Mutational analysis of a nanobody designed against a bacterial acylphosphatase

The target is a bacterial acylphosphatase, with the sequence: MADREAHVIVSGRVQGVWFRASTKEAADRVGARGWVRNLPDGRVEALIQGSEEQVRAVIDFMKVGPPGARVEDIQVVWKEPDQVYDSFSITYA

The starting binder is a nanobody, numbered sequentially along its chain like the target: EVQLVESGGGLVQTGDSLRLSCAASGSLSSDYVMAWFRQAPGKQRELVARVDSEDIAYYADFAKVRFTISRDTAKQTVYLQMSSLRPEDTAVYYCAVAQGAFLYWGQGTQVTVSS

This is the structural model for those sequences.
Amino acid sequence: MADREAHVIVSGRVQGVWFRASTKEAADRVGARGWVRNLPDGRVEALIQGSEEQVRAVIDFMKVGPPGARVEDIQVVWKEPDQVYDSFSITYA
Amino acid sequence: EVQLVESGGGLVQTGDSLRLSCAASGSLSSDYVMAWFRQAPGKQRELVARVDSEDIAYYADFAKVRFTISRDTAKQTVYLQMSSLRPEDTAVYYCAVAQGAFLYWGQGTQVTVSS
Repeated sequence: MADREAHVIVSGRVQGVWFRASTKEAADRVGARGWVRNLPDGRVEALIQGSEEQVRAVIDFMKVGPPGARVEDIQVVWKEPDQVYDSFSITYA
Repeated sequence: EVQLVESGGGLVQTGDSLRLSCAASGSLSSDYVMAWFRQAPGKQRELVARVDSEDIAYYADFAKVRFTISRDTAKQTVYLQMSSLRPEDTAVYYCAVAQGAFLYWGQGTQVTVSS
């Protein structure tokens, strides 16, 4: 399977609104791997691995966000995977 | 289970306006987000706009001036008013609803803008 990887940063009202937990649930549902974390500046950062369809499904969720969130900006950078993740985890900066 | 049906697409000319509608059937909680995405041929699906349960809207940069998202809670319907349409707006427009971590999709409606 050809893995794709995306580095994603979302800005706005994205911390304290279940964003990381919801992103993990969305990733687990489609079988994507990687991690999501809060940044000290109030943004949320994720690294998402999987098939192109899996990665895009998680990115599409993050563009909308859970109901309590207000996503004001999203930055997506696609790149080649340099390590392989077995699961999708919430991590800490 | 939530099902989404888009309508209002069609063939129009540069400069025209269109209003897209998306009706949700089934039960939605009081706290959901509705959104419009679009996908042009050969391109990735991109967010156009979203509106939350407090009627706060967010727009992609290309949509900020020319498009307006709104919703009618009583009808469980979201709208996208598109003005000053350009050929680059040609795409399949998809309705989406986020409820919790579940993102539901409609089948899409084609918008074609001729020069």

All structures and effects on binding described here are computed predictions, and none has been measured.

(1) There is reason to expect that E54D makes binding to the target neither stronger nor weaker. Position 54 lies in CDR2 of the binder, and neither the glutamate nor the aspartate holds a steady contact with the target. The mutation keeps the negative charge and shortens the side chain by a methylene group, which presumably matters little at a position that is not engaged. Elsewhere, binder L103 comes to rest against target F61, without evident benefit. The starting design remains the parent sequence.

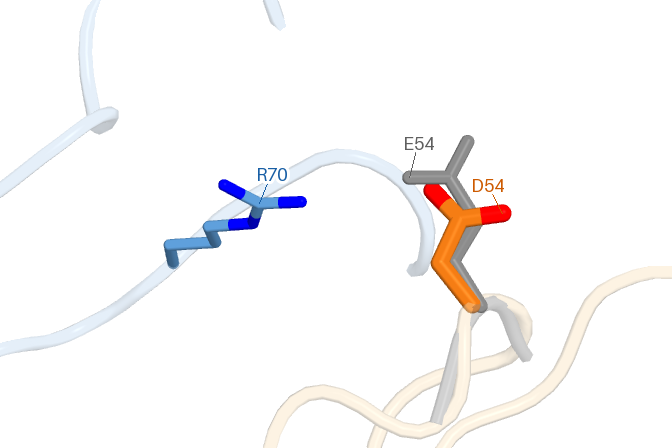
Binder mutation E54D near target R70, with the old side chain in gray, the new one in orange and target residues in blue. Only one of the repeated predictions is pictured each time, with dashes for its possible hydrogen bonds; only those that persist from model to model count as bonds in the text.

(2) With G100K/F102I included, the binder is predicted to outbind the parent sequence. Both positions are in CDR3. The glycine at 100 only grazes target F61, and the lysine that replaces it is in similarly slight contact with target E25. At 102, isoleucine lies against target R29, as phenylalanine does in the parent. Further away, the backbone of binder R45 gains a hydrogen bond to target K63, and binder Y58 gains one to the backbone of target V71. Lysine may suit the acidic neighborhood of E25, and isoleucine may fit well along the aliphatic stem of R29, but the two contributions cannot be separated. Both mutations are carried forward.

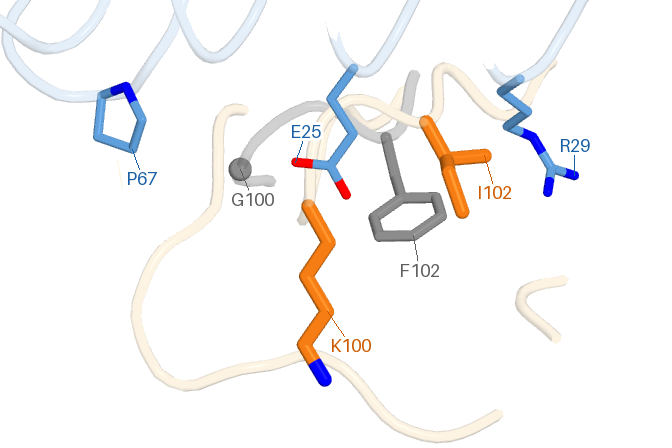
Binder mutations G100K and F102I, with target E25, R29 and P67.

(3) D52Q/Y58R/L103E is likely a major setback for predicted binding. The mutant cannot be placed on the target with confidence, so only the parent's contacts can be described. In CDR2, D52 rests on target P67, while Y58 lies along target V71 and E72 and hydrogen bonds to their backbone. In CDR3, L103 packs against target D60. A glutamate at 103 would set one carboxylate beside another, and an arginine at 58 would bring positive charge near target R70. Either repulsion is plausible, as is a poor fit of glutamine at 52, and none is tested alone. The parent sequence is retained.

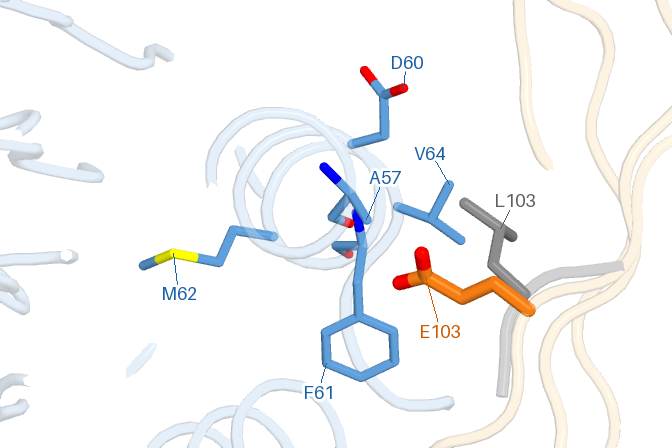
Binder mutation L103E, laid onto the parent's pose, with target A57, D60, F61, M62 and V64.

(4) R50L/L103I seems to diminish affinity sharply in the prediction. Again, no reliable arrangement of the complex emerges. In the parent, R50 of CDR2 packs against target V64 and hydrogen bonds to the backbone of target V64, P66, P67 and A69. The guanidinium group of arginine is well suited to gathering the exposed carbonyls of a loop, whereas a leucine side chain cannot donate hydrogen bonds at all. This makes R50L the more probable cause, although the change to a beta-branched residue at 103, beside target D60, may also contribute. Neither mutation is kept.

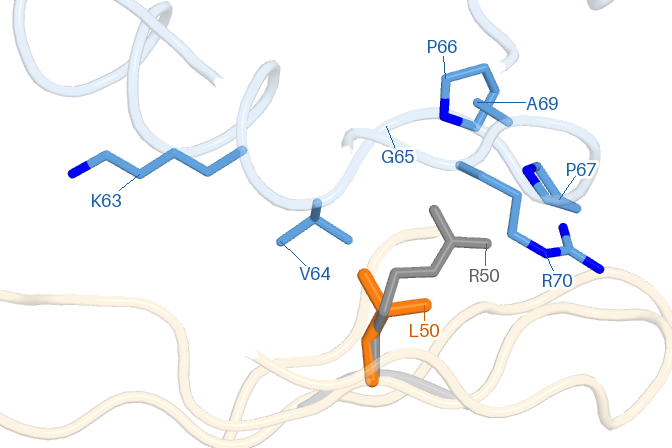
Binder mutation R50L, laid onto the parent's pose, with target K63, V64, G65, P66, P67, A69 and R70.

(5) For the Y32R mutant, the prediction is that it binds the target about as well as the parent sequence. The tyrosine, in CDR1, only brushes target P67, and the arginine finds no lasting partner. That an aromatic ring can be exchanged for a flexible, charged side chain with so little effect suggests that position 32 is peripheral to the interface. Y32 is retained.

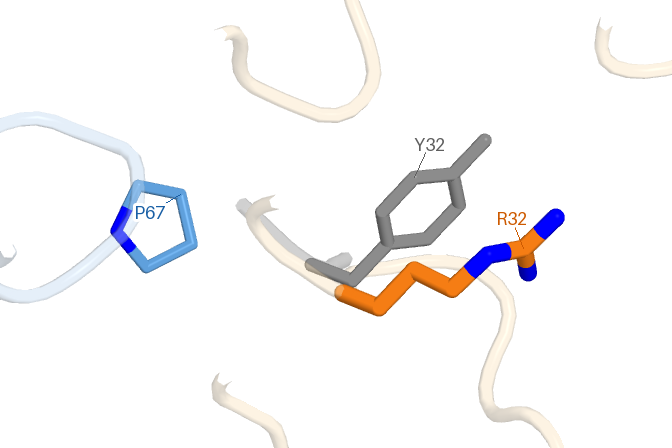
Binder mutation Y32R, with target P67.

(6) By the model's reckoning, the Y58E mutant is as good a binder as the parent sequence. The tyrosine's packing against target V71 and E72 disappears, together with its hydrogen bonds to their backbone, and the glutamate lies against target R70 instead. An acidic residue is a reasonable neighbor for arginine, although no salt bridge is seen. Either the new contact compensates for those lost, or the tyrosine contributes less than its contacts imply. The mutation is not adopted.

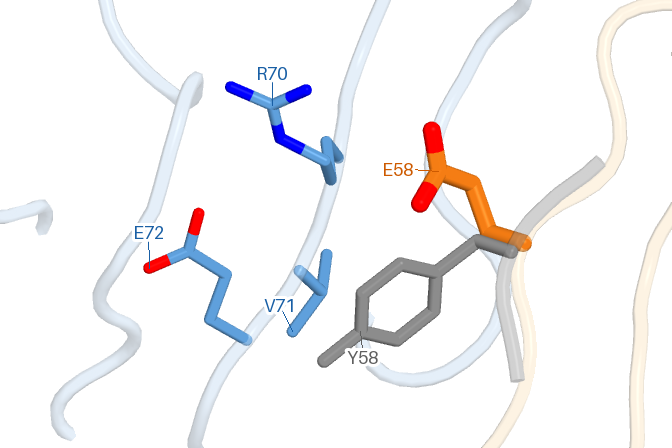
Binder mutation Y58E, with target R70, V71 and E72.

(7) There is reason to expect that D31L makes binding to the target much weaker. In the parent, this CDR1 aspartate rests against target P67; with leucine, the binder no longer settles into a trustworthy pose. The contacts do not explain the result, since leucine would ordinarily be a suitable partner for a proline ring. An effect on the conformation of CDR1 is possible but remains conjecture. D31 stays in the parent sequence.

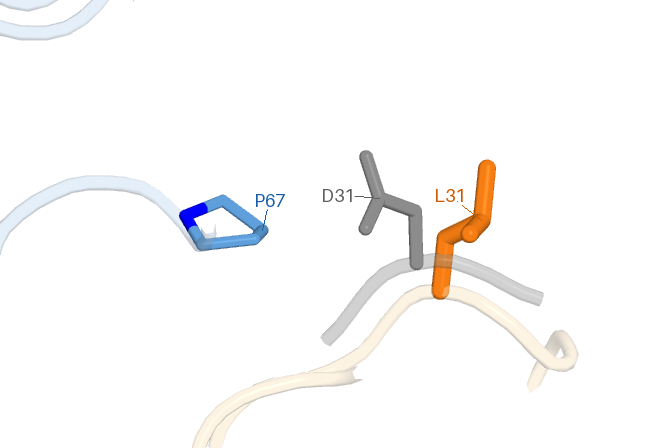
Binder mutation D31L, laid onto the parent's pose, with target P67.

(8) With Y32H included, the binder is expected to track the parent sequence closely. The smaller, more polar histidine ring gives up the tyrosine's marginal contact with target P67 and makes no steady contact in its place. The agreement with Y32R strengthens the inference that the target asks little of this CDR1 side chain. The parent sequence is unchanged.

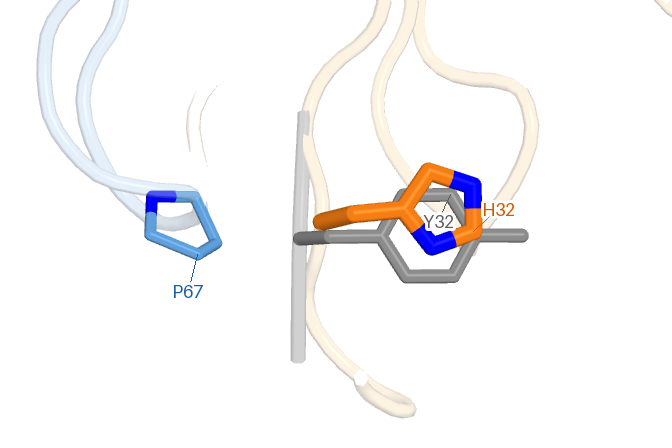
Binder mutation Y32H, with target P67.

(9) Y58T is likely an improvement in predicted binding. This CDR2 mutation removes the tyrosine's packing and backbone hydrogen bonds at target V71 and E72, leaving a threonine that only lightly touches target R70 and V71. The gain is therefore not explained by direct contacts. Threonine is compact and favors beta structure, so it may support the binder's strand or allow the neighboring residues to seat more comfortably. Together with Y58E, the result indicates that the aromatic ring is dispensable. Y58T is carried forward.

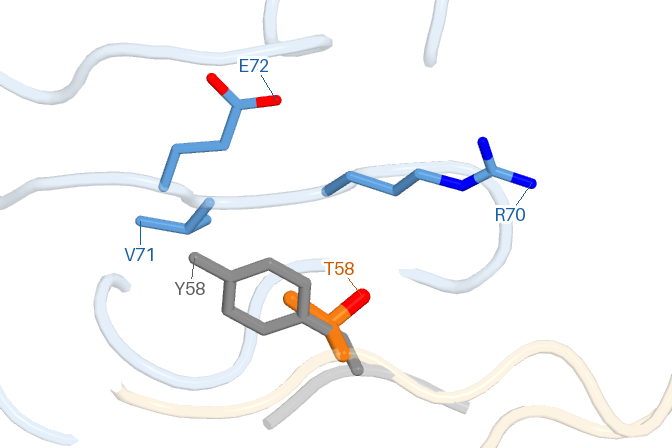
Binder mutation Y58T, with target R70, V71 and E72.

(10) D31S/A35I/I102M seems to diminish the computed affinity. In CDR1, serine at 31 keeps only a faint version of the aspartate's contact with target P67, while isoleucine at 35 packs against target V64, which alanine scarcely reaches. In CDR3, methionine at 102 preserves the contact with target R29. Binder L47 also gains packing on V64. The added hydrophobic contact evidently does not secure a better outcome: the larger residue at 35 may crowd the interface, or the cost may arise at 31 or 102. All three mutations are set aside.

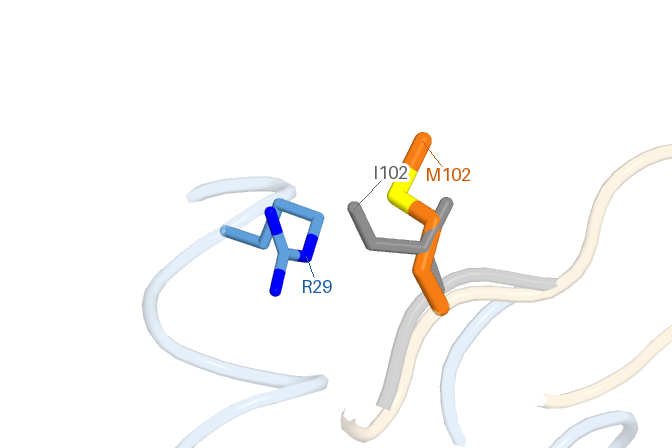
Binder mutation I102M, with target R29.

(11) The prediction for the D52M mutant is that it binds the target less well than the parent sequence. The CDR2 aspartate now lies at the limit of contact with target P67 and G68, and methionine retains only a slight contact with P67. This stretch of the target offers exposed backbone, and a long nonpolar side chain apparently finds no pocket there in which to bury itself. D52 is retained.

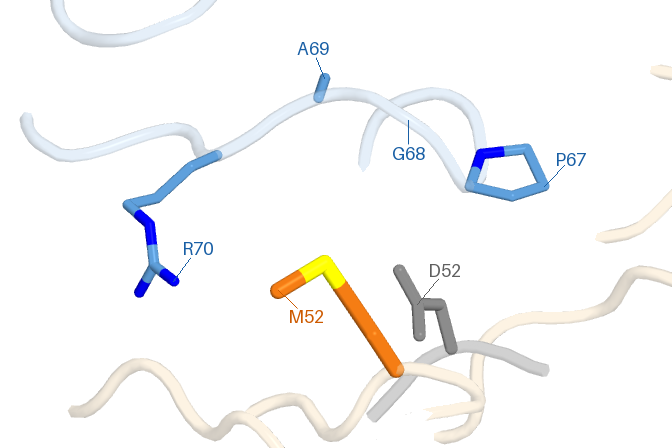
Binder mutation D52M, with target P67, G68, A69 and R70.

(12) By the model's reckoning, the D52N mutant is a stronger binder than the parent sequence. Where aspartate merely skims target P67 and G68, asparagine packs against P67 and hydrogen bonds to its backbone. Binder R50 also gains a hydrogen bond to that backbone, and binder T58 settles against target R70. Aspartate and asparagine are nearly identical in size, but the amide can donate a hydrogen bond to a carbonyl oxygen that a carboxylate would repel. This difference probably accounts for the gain, and D52N enters the parent sequence.

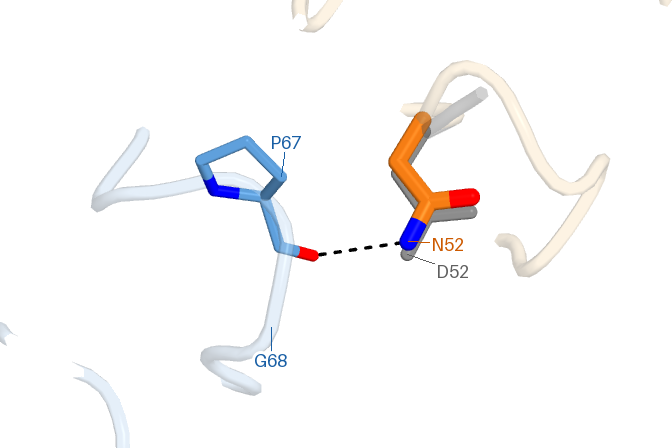
Binder mutation D52N, with target P67 and G68.

(13) There is reason to expect that A101Y/I102D makes binding to the target much weaker. In the parent's CDR3, A101 nestles against target E25, A26 and F61; the tyrosine instead lies against target S22 and E25. Aspartate at 102 replaces the isoleucine's packing on target R29 with a salt bridge. Meanwhile, the backbone of binder K100 loses its hydrogen bond to R29, and binder N52 and T58 lose their packing on target P67 and R70, although binder I56 gains contact with R70. The tyrosine may be too large for the alanine's niche, shifting the whole binder, or the aspartate may be costly to desolvate. In either case, the salt bridge does not rescue the mutant, and it is discarded.

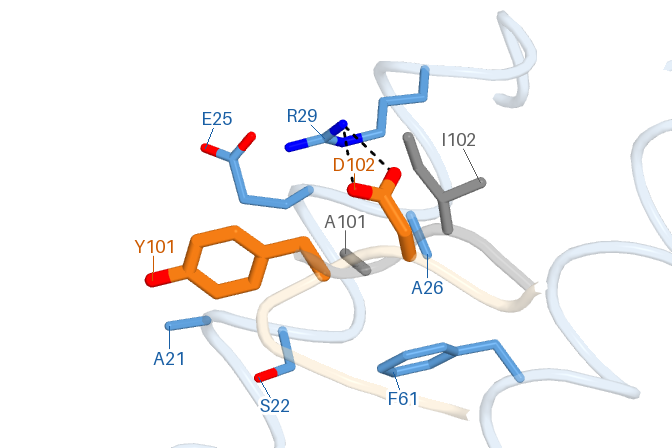
Binder mutations A101Y and I102D, with target A21, S22, E25, A26, R29 and F61.

(14) With N52D/K100L/I102V included, the binder is predicted to underperform the parent sequence. The two CDR3 mutations preserve their contacts: the backbone at 100 still hydrogen bonds to target R29, and valine at 102 still packs against it. The return to aspartate at 52, however, removes that residue's hydrogen bond and close packing at target P67, and binder R50 loses its own bond to the P67 backbone. Since this reverses a mutation that is favorable on its own, N52D is the likeliest cause, though the other two may share in it. None is carried forward.

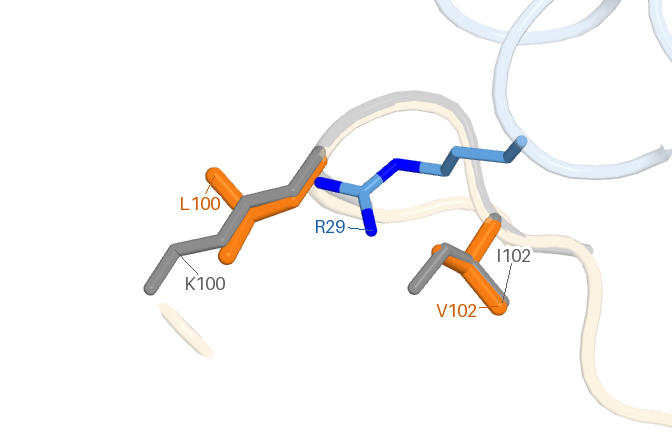
Binder mutations K100L and I102V, with target R29.

(15) A98M is likely neutral for predicted binding. The CDR3 alanine hardly reaches target V64, whereas methionine extends across target F61, V64 and G65, a nonpolar surface that suits it. At the same time, the backbone of binder K100 loses its hydrogen bond to target R29, and binder A101 leaves target A26. The larger side chain appears to gain contact at the price of displacing the rest of the loop. A98 is retained.

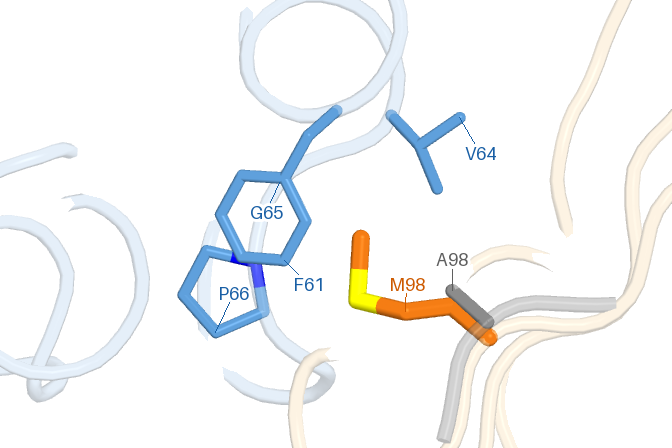
Binder mutation A98M, with target F61, V64, G65 and P66.

(16) D31Y/N52S/I102V seems to enhance the predicted affinity. Tyrosine at 31 touches target P67 more lightly than aspartate does. Serine at 52 preserves both the packing on P67 and the hydrogen bond to its backbone, and valine at 102 preserves the packing on target R29. Binder E54 and I56 gain contact with target P67 and G68, respectively, while hydrogen bonds are lost between binder R45 and target K63 and between binder R50 and target P67. A smaller donor at 52 may let CDR2 approach more closely, but no single mutation can be credited. The acceptance of tyrosine at 31 also argues against bulk alone as the explanation for D31L. All three mutations are carried forward.

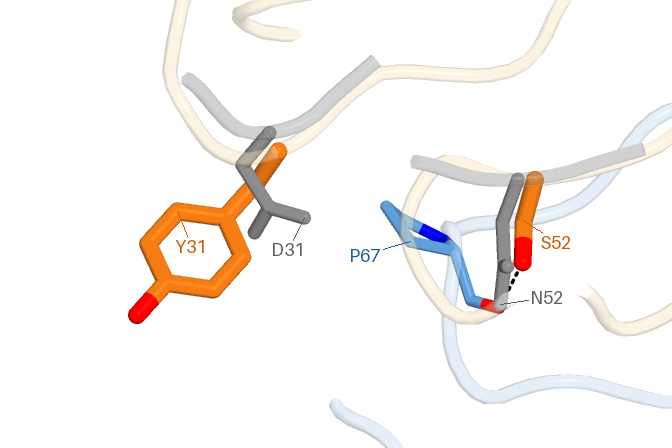
Binder mutations N52S and D31Y, with target P67.

(17) For the V102L mutant, predicted binding is about the same as that of the parent sequence. Leucine lies against target R29 just as valine does. This CDR3 position appears to accommodate branched aliphatic residues of somewhat different sizes, perhaps because the arginine's stem offers a flexible surface with little demand for an exact fit. V102 is retained.

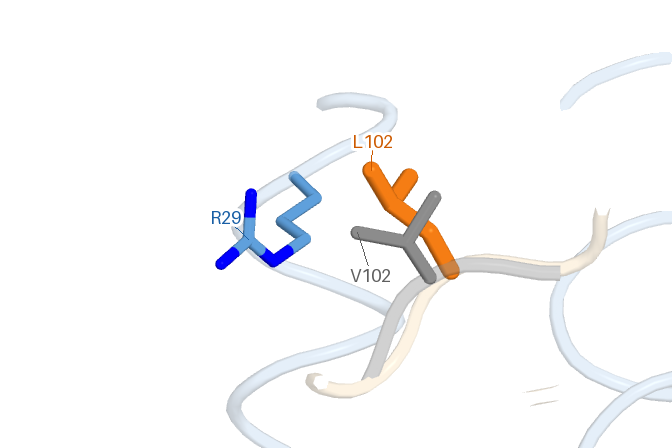
Binder mutation V102L, with target R29.

(18) By the model's reckoning, the V33S mutant is a far weaker binder than the parent sequence. The CDR1 valine packs against target V64, P66 and P67, whereas serine makes only glancing contact with the stretch from V64 to P67. Binder R50 also rearranges, giving up its hydrogen bonds to the backbone of target V64, P66 and A69 in exchange for bonds to target K63 and V71 and packing on V71. Valine thus appears both to provide a hydrophobic anchor and to hold the target loop in register with R50, roles that a small polar residue cannot fill. V33 is retained.

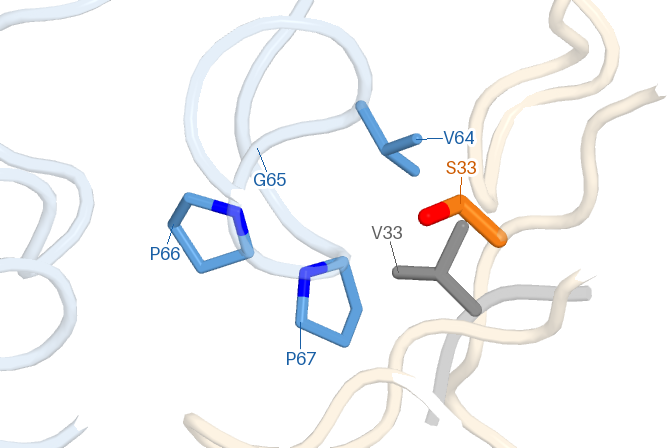
Binder mutation V33S, with target V64, G65, P66 and P67.

(19) There is reason to expect that Y32F/I56V/K100G makes binding to the target weaker. Phenylalanine at 32 brushes target P67 much as tyrosine does. In CDR2, the isoleucine at 56 packs against target G68 and R70, but the shorter valine only just reaches R70. In CDR3, glycine at 100 loses the backbone hydrogen bond to target R29 and stays in loose contact with target E25 and R29. Elsewhere, binder F37 and E54 lose their packing on target D60 and P67, while binder R45 regains its backbone bond to target K63 and binder A101 packs on target F61. Given the tolerance of position 32, reduced packing at 56 or greater flexibility at 100 is the more probable cause. The mutant is not adopted.

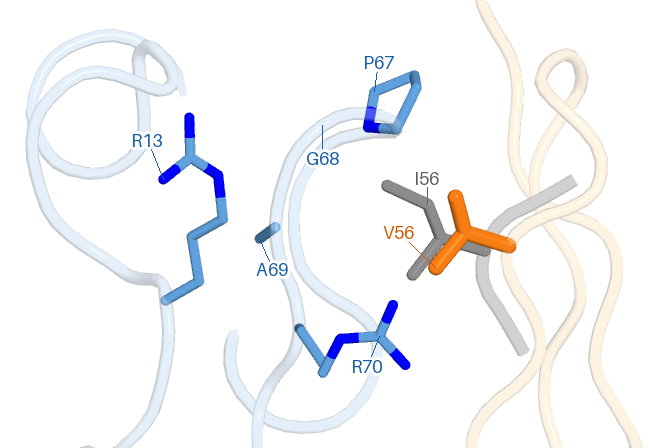
Binder mutation I56V, with target R13, P67, G68, A69 and R70.

The best design overall is mutant 16, which differs from the starting nanobody by D31Y/D52S/Y58T/G100K/F102V. It is predicted to bind far better than the starting design, and its interface is modelled with confidence. Its sequence is: EVQLVESGGGLVQTGDSLRLSCAASGSLSSYYVMAWFRQAPGKQRELVARVSSEDIATYADFAKVRFTISRDTAKQTVYLQMSSLRPEDTAVYYCAVAQKAVLYWGQGTQVTVSS

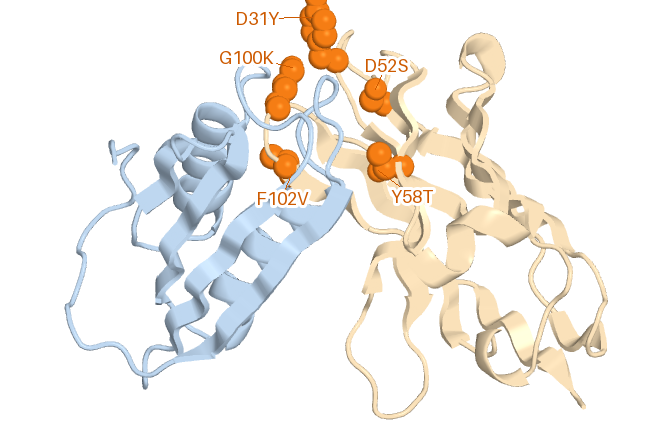
The final complex, with the target in pale blue, the binder in pale orange and the side chains that differ from the start as orange spheres.

The predictions favor, above all, a binder that grips the target segment from V64 to R70 through both nonpolar packing and hydrogen bonds to its backbone. On the binder, this calls for a hydrophobic valine at 33 against target V64, P66 and P67, an arginine at 50 to engage the backbone carbonyls, and a short, neutral hydrogen bond donor at 52, either asparagine or serine, facing target P67. Isoleucine at 56 covers target G68 and R70, and threonine is preferred to tyrosine at 58.

Along the target helix bearing E25, A26 and R29, the favored designs have lysine at binder position 100, alanine at 101 and a branched aliphatic residue at 102, although the preferences at 100 and 101 rest on combined mutations. Binder F37, L103 and W105 pack around target D60, while binder R45 forms a salt bridge with it, and binder Q44, L47 and A98 meet target R56, K63 and F61, respectively. Of these supporting positions, only 98 and 103 are varied, and position 32 appears largely free to change.

The predictions disfavor serine at binder position 33, leucine at 31, and aspartate or methionine at 52. With less certainty, they also warn against removing R50, placing an acid at 103 beside target D60, and combining a bulky residue at 101 with an acid at 102. Additional contacts, even a salt bridge, do not appear to help when they come at the expense of those that already hold the binder in place.